Substitutions in a nanobody against a DUF4296 protein

The surface that the nanobody covered was mostly helical, with hydrophobic side chains lying among charged ones. It belonged to a DUF4296 domain-containing protein from a Bacteroidales bacterium. All structures and binding changes here were computed, and none was measured in the lab.

Target: MESKNRLVIVFFVVVTLLFSCNKKQKEIPAEIIQKDSMVNIIVDLHLADAILLNPLTQSKISDISSNRLYKTVLDKYNITRERFNKSIDYYAETPAVLDSIYDKVIEQLSLIESKGYNDSLQIK

Starting nanobody: EVQLVESGGGLVRAGGSLRLSCAASLRTPGLGFVIDGWFRQDPGKEREFVAAIIEGLGLKSYPDSVKGRFTISKDNARNAVYLQMNNLKPEDTAVYYCAVAPFNLASNPVGEYWGQGTQVTVSS

Modelled complex:
């Protein structure tokens, strides 16, 4: 009786471990944009916002609109607004993952701003 | 310092074509999006927007007065911006300036760079 109970317990533990080992993490669905691509797209959307706020755009180049800019960004990556929004929702289900994406976005924007500022100045 | 040099201006009959070039003396500002533009000015008047392209996206913008006749383009290899002007009219007569406006992600002002201008004269 004791040996049968140990065998059943061992079998249950092994089966549980096998299910845990074979239980795949939820694979990213094909329609969800990969994290590295999400970083690049979000960076470009923030740069588009900066273009809209540029005084030259607001005062002299009135034909540039947010709809045109955002569409152009998404077209660069061959993605739809719907797929982008769905991907945001997917990653937001795990706040730590969304935070890691946005940490990289902030890092990239800071690098772009610093290098863009230095490159636009005369260095003498 | 960044210097912008326009070339390709001159005298042309109505209905003719000209191609303006704008070359920068230093590398392209910024790692992200940059506004390249063409403006024109009659003496005693304010500069009028003619064409813009957003580097990084290739988005082009034109006022109705030149739409369909003028085309802006960027040659990244040469770091040069072009304005192809077709079906020229006497009212297109002006000094043409190129401009480069780096993006601005923060409140810090980022300079606009302007060329010295090139004369375009369209005779009847």
């Amino acid at each position: 009786m004791e040996s049968k109970n140990r065998l059943v317990i061992v079998f249950f533990v092994v089966v549980t471990l096998l299910f845990s080992c074979n239980k795949k993490q939820k694979e990213i669905p094909a329609e969800i944009i990969q994290k590295d691509s999400m970083v690049n797209i979000i960076v470009d959307l923030h740069l588009a916002d900066a273009i809209l706020l540029n005084p030259l755009t607001q005062s002299k180049i009135s034909d540039i609109s947010s709809n045109r800019l955002y569409k152009t960004v998404l077209d660069k990556y061959n993605i739809t607004r719907e797929r982008f929004n769905k991907s945001i929702d997917y990653y937001a289900e795990t706040p730590a993952v969304l935070d890691s994406i946005y940490d990289k976005v902030i890092e990239q924007l800071s690098l772009i701003e610093s290098k863009g500022y230095n490159d636009s100045l005369q260095i003498k | 310092e960044v210097q912008l040099v326009e070339s390709g201006g001159g005298l042309v009959r109505a209905g003719g074509s000209l191609r303006l070039s704008c070359a920068a003396s230093l590398r392209t500002p910024g790692l992200g999006f940059v506004i390249d533009g063409w403006f024109r000015q009659d003496p005693g008047k304010e500069r009028e927007f003619v064409a813009a392209i957003i580097e990084g996206l290739g988005l082009k913008s034109y006022p109705d007065s030149v739409k369909g006749r003028f085309t802006i383009s960027k040659d990244n290899a040469r770091n040069a911006v072009y304005l192809q002007m077709n079906n020229l009219k006497p009212e297109d007569t002006a000094v043409y300036y190129c401009a480069v406006a780096p993006f601005n992600l923060a409140s810090n002002p980022v300079g606009e760079y302007w060329g010295q201008g090139t004369q375009v004269t369209v005779s009847s």

Numbering runs sequentially along each chain, without an antibody scheme, and substitutions are always in the binder. Initially, binder F33 in CDR1 lay against target D44, L47, A48 and I51, CDR2 covered the region from target I64 to V73, and CDR3 reached target I112 and E113. Each step was compared with the current lead, at first the starting nanobody.

Given R27→V + G56→L, the model expected essentially unaltered binding. In CDR1, V27 reached target I123, where arginine had made no steady contact. In CDR2, L56 met target L47, whereas glycine had only grazed target K76. The pose shifted and binder F33 lost most of its original partners, perhaps offsetting these gains.

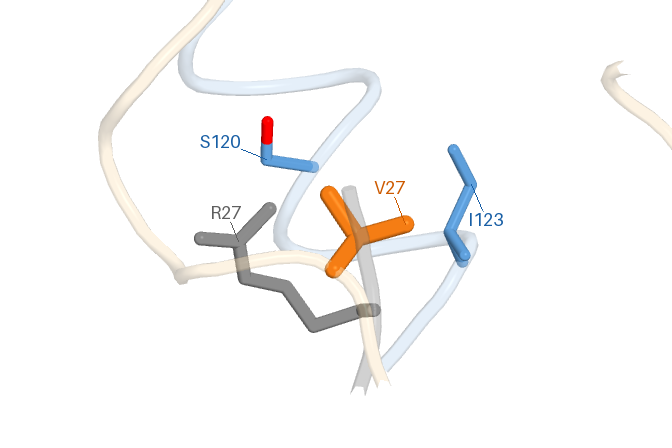
R27→V near target S120 and I123, with the old binder overlaid on the new pose, the old side chain gray, the new orange and target residues blue. Throughout, dashed lines are the polar contacts of just the one model drawn; only those that persist from model to model count as bonds in the text.

F33→V + I35→V appeared unfavorable to predicted binding. These CDR1 residues had covered the target's hydrophobic patch around I51, and smaller side chains might have left it underfilled. The variant could not be placed reliably, so that explanation remained tentative.

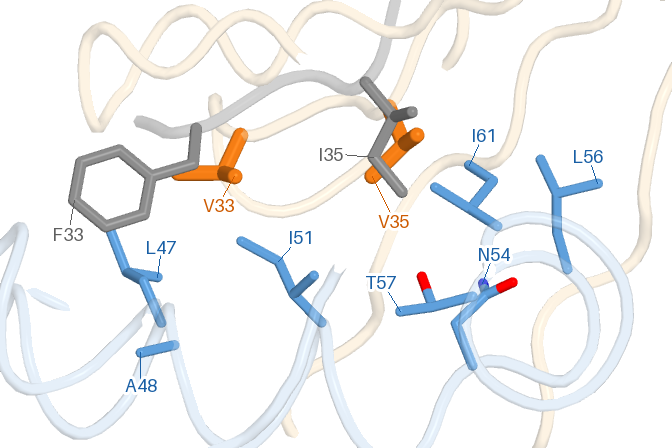
F33→V + I35→V near target L47, A48, I51 and N54.

I35→V + F103→L left the modelled binder about as sticky as before. V35 kept only faint contacts, while position 103 in CDR3 moved from target L47, I112 and E113 to A50 and I51. Valine at 35 was thus tolerated here, hinting that F33→V had caused the previous loss.

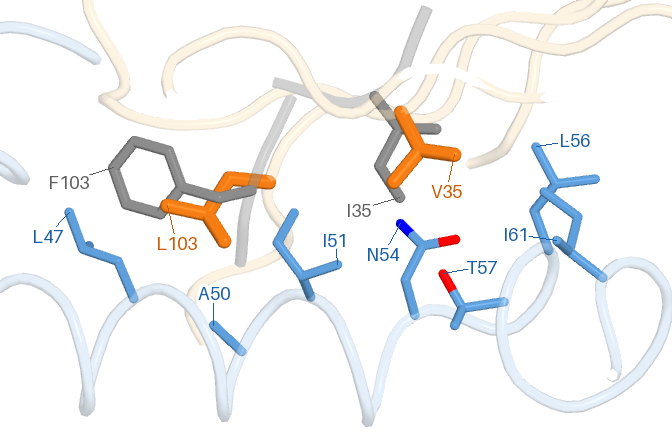
I35→V + F103→L near target L47, A50 and I51.

With G32→A + S61→P, expected binding hardly changed. A32 in CDR1 barely reached the target, like the glycine before it. In CDR2, proline gave up serine's hydrogen bond to target D63 but still touched target I64 in a shifted pose, suggesting that the bond was dispensable.

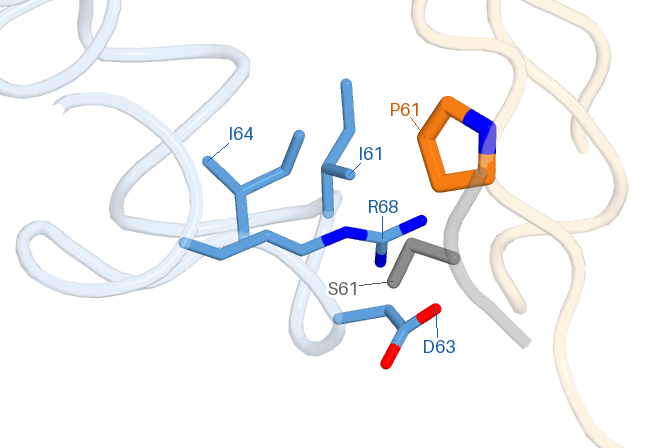
S61→P beside target I61, D63 and I64.

G56→L + K60→R seemed inconsequential for predicted binding. This time L56 only brushed target K76, and in CDR2 the backbone hydrogen bond from position 60 to target R68 disappeared as the pose moved. Leucine had therefore found no consistent partner at 56.

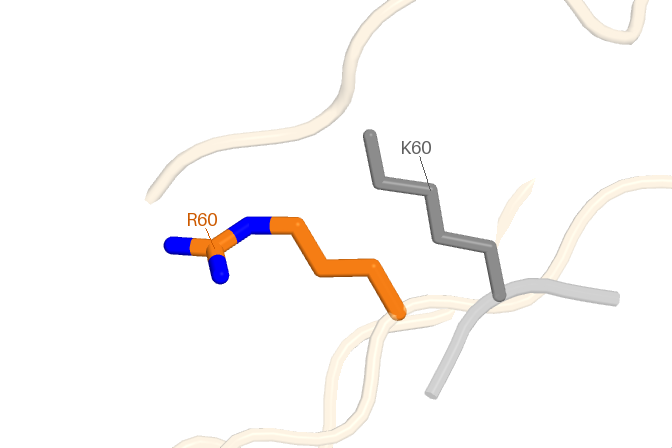
K60→R, with no target residue close enough to be drawn.

G56→T + A101→D made the binder neither more nor less sticky in the prediction. T56 formed a backbone hydrogen bond to target K76, and D101 in CDR3 bonded to target N54 while retaining alanine's contact with target L56. Packing was lost elsewhere, and the starting nanobody remained the current lead.

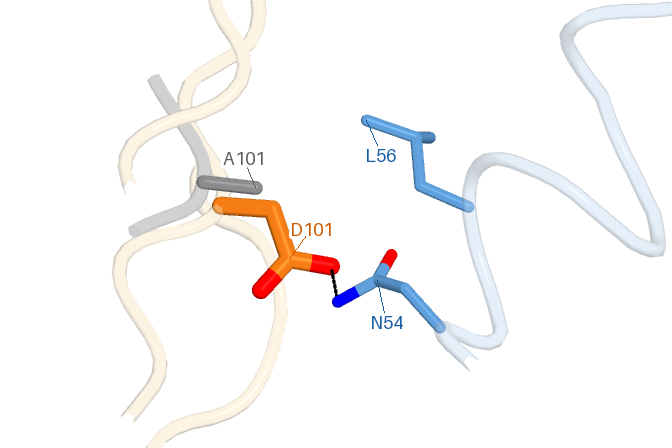
A101→D beside target N54 and L56.

Given G56→R + A106→K, the model expected improved binding, and both were carried forward. Where glycine had offered almost nothing, R56 formed a salt bridge with target D44, lay along target L47 and made a backbone hydrogen bond to target K76. Arginine's long stem and charged tip plausibly suited these neighboring hydrophobic and acidic residues. The pose shifted, and K106 in CDR3 lost alanine's backbone bond to target E113. R56 was the likelier contributor, though it was not tested alone.

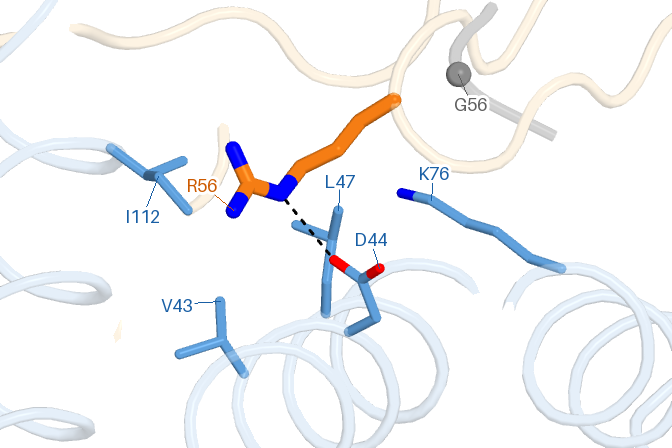
G56→R among target D44, L47, K76 and I112.

F33→Y + A101→Y + E112→R proved strongly unfavorable to modelled binding. Position 33 had no steady contact before or after, and Y101 added packing on target N54. Arginine at 112 in CDR3 lost glutamate's light contacts, including one with target K60. Charge repulsion was possible, and the pose moved, but the contacts did not explain so large a loss.

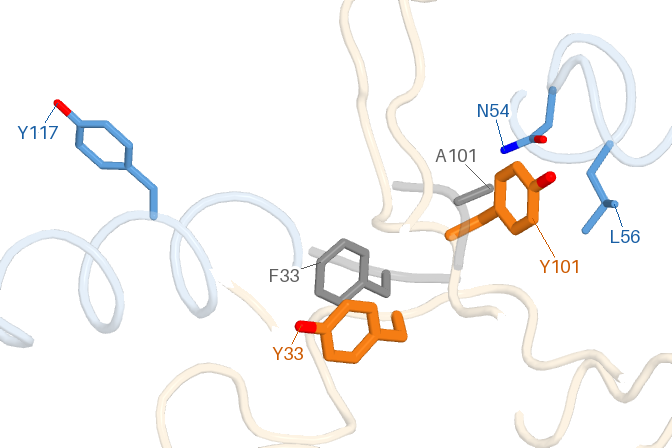
F33→Y + A101→Y near target N54, L56 and Y117.

D36→A + F103→Y + E112→L rendered the binder less sticky in the model. Position 36 in CDR1 stayed out of steady contact, Y103 kept phenylalanine's partners except target I112, and L112 gained target L56. Binder W114 again lost target K60, as in the previous replacement of binder E112, but no single cause was isolated.

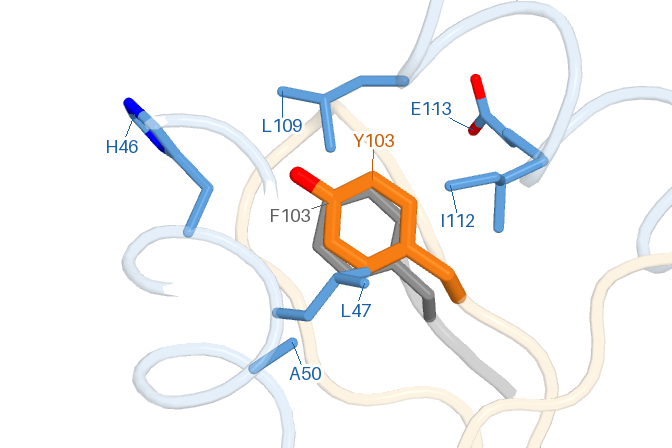
F103→Y among target L47, A50, L109, I112 and E113.

With L105→G + G111→Y, expected binding fell sharply, and no trustworthy pose emerged. Both positions lay in CDR3. L105 had packed against target L109 and E113, with a backbone bond to the latter, while G111 had no steady partner. Lost packing or a distorted loop could have been responsible.

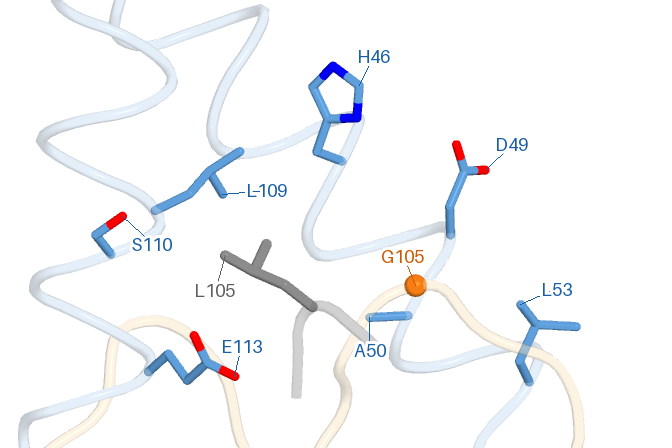
L105→G near target A50, L109 and E113, with the variant overlaid on the earlier pose.

L31→P + L105→P appeared to matter little for predicted binding. P31 in CDR1 lost only faint contacts. Proline cannot donate a backbone hydrogen bond, and P105 lost the one to target E113, but in a shifted pose its ring touched target L47, L109, I112 and E113. That packing may have compensated. Neither substitution was kept.

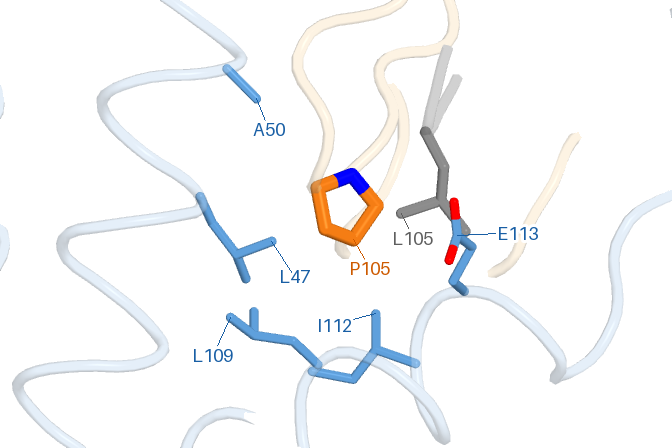
L105→P near target L47, L109, I112 and E113, with the old binder overlaid on the new pose.

L31→Y + G111→F made the modelled binder less sticky. Y31 gained target K115 and F111 found no steady partner, while the pose moved and framework F39 lost target L56 and K60. Both aromatic replacements of G111 had now accompanied losses, suggesting that the loop needed glycine's small size or flexibility.

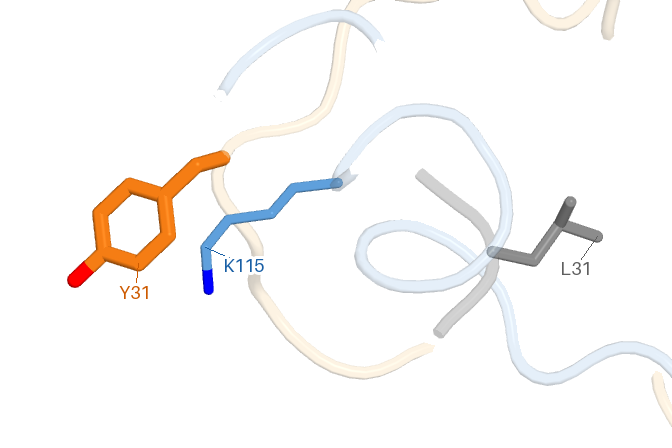
L31→Y beside target K115, with the old binder overlaid on the new pose.

Given L59→F + A101→L + L105→P, the model expected stronger binding, and all three entered the current lead. In CDR2, F59 kept leucine's contacts with target I64, R68 and T72 and added L69, plausibly because its broad ring filled that site better. L101 left target L56, and P105 touched only target L47. Binder F33 also regained target I51, so the credit could not be assigned to one substitution.

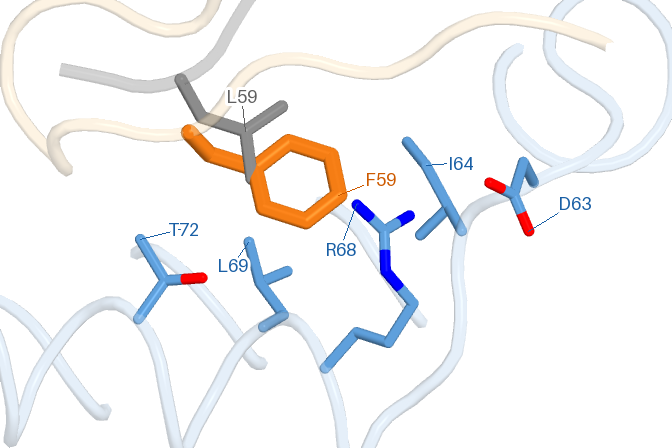
L59→F among target I64, R68, L69 and T72.

T28→P + F59→K seemed highly unfavorable to predicted binding, although the variant had no dependable pose. T28 in CDR1 had made no steady contact. Lysine at 59 would have replaced a well-packed ring with a positive charge near target R68, a likely mismatch, but proline might also have disturbed CDR1.

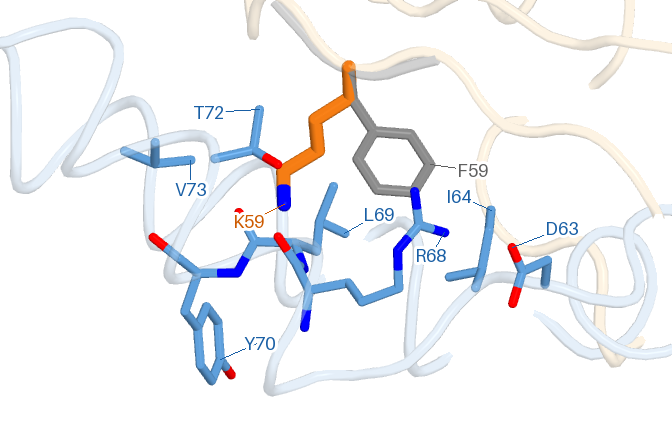
F59→K near target I64, R68, L69 and T72, with the variant overlaid on the earlier pose.

I54→L + G58→P + L101→D left the binder far less sticky in the prediction. In CDR2, L54 still touched target I51 and P58 pressed more closely on target T72. D101 bonded to target N54, as it had earlier without evident harm. The local contacts did not explain the loss, but the pose shifted, and proline may have strained CDR2.

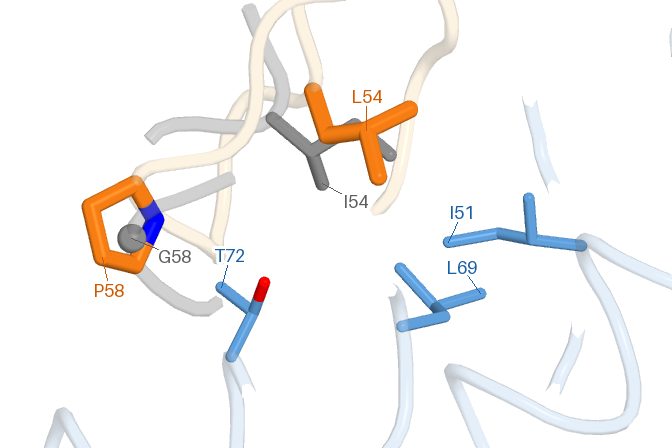
I54→L + G58→P near target I51, L69 and T72.

With G58→R + F103→I, expected binding improved, and both were retained. Glycine had barely reached target T72, whereas R58 packed against target K76, presumably through its hydrocarbon stem, since both tips are positive. I103 exchanged phenylalanine's contact with target N54 for A50 and kept I51, a nonpolar setting that suits isoleucine. Either change could have helped.

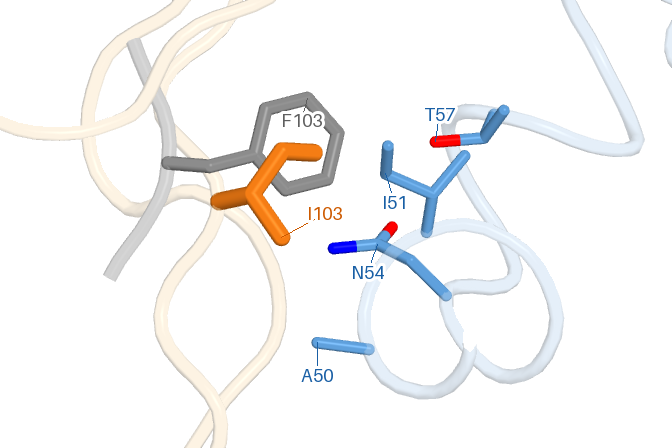
F103→I beside target A50, I51 and N54.

D36→Y + R56→D appeared detrimental to modelled binding. Y36 lost the hydrogen bond and packing that aspartate had by then established with target Y117. D56 lost the salt bridge to target D44 and the packing on target L47 and I112, and the pose moved. A short acid probably suited that site poorly, though either loss could have mattered.

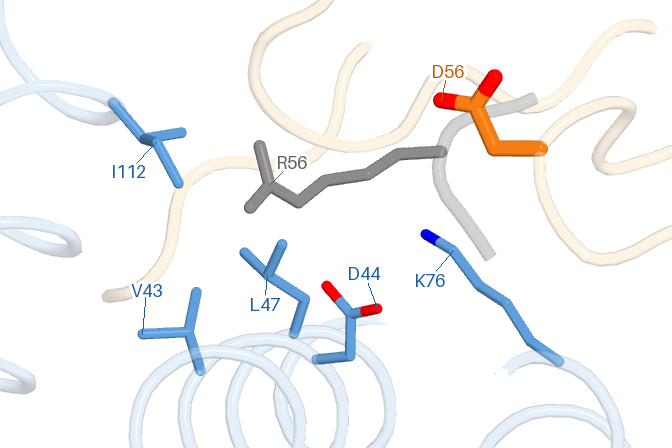
R56→D near target D44, L47, K76 and I112.

L57→P + P105→L rendered the binder much less sticky in the model. P57 in CDR2 kept target A48 and V73 and traded D44 for L47 and L69, while L105 regained target E113. However, binder R56 lost its backbone bond to target K76, R58 lost that same partner, and F59 lost target T72. Since leucine at 105 had served in earlier leads, distortion of CDR2 by proline was the likelier cause.

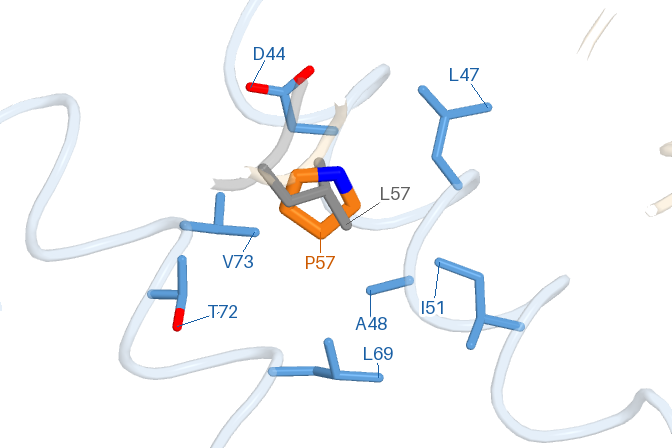
L57→P among target L47, A48, L69 and V73.

The best design overall carried G56→R + G58→R + L59→F + A101→L + F103→I + L105→P + A106→K. Its predicted binding was far better than the start's, with a confidently modelled interface.

Final nanobody: EVQLVESGGGLVRAGGSLRLSCAASLRTPGLGFVIDGWFRQDPGKEREFVAAIIERLRFKSYPDSVKGRFTISKDNARNAVYLQMNNLKPEDTAVYYCAVLPINPKSNPVGEYWGQGTQVTVSS

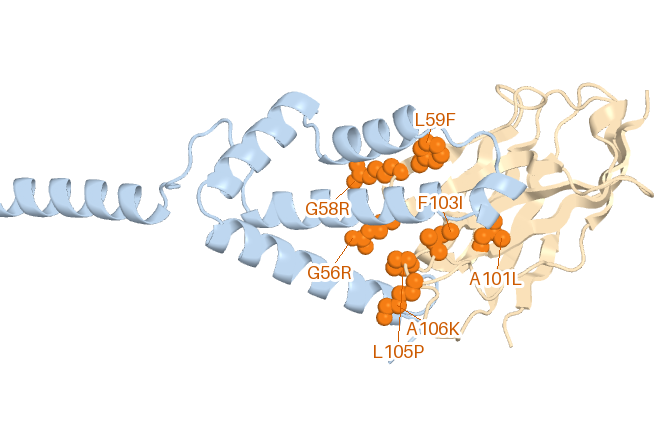
The final complex, with the target pale blue, the binder pale orange and side chains differing from the start as orange spheres.

The predictions favored hydrophobic side chains at binder 33, 35, 54 and 103 around target I51, and an aromatic ring at 59 against target I64, R68, L69 and T72. They favored arginine at 56 to reach target D44 and L47, leucine at 57 on target A48 and V73, and a long side chain at 58 along target K76. At the edges, binder D36 bonded to target Y117, binder E112 paired with target K60, and the CDR1 backbone bonded to target E113 and K115. Although every substitution was tested in combination, the predictions argued against shrinking F33, an acid at 56, proline at 57 or 58, lysine at 59, aromatics at 111, and replacing the acids at 36 and 112.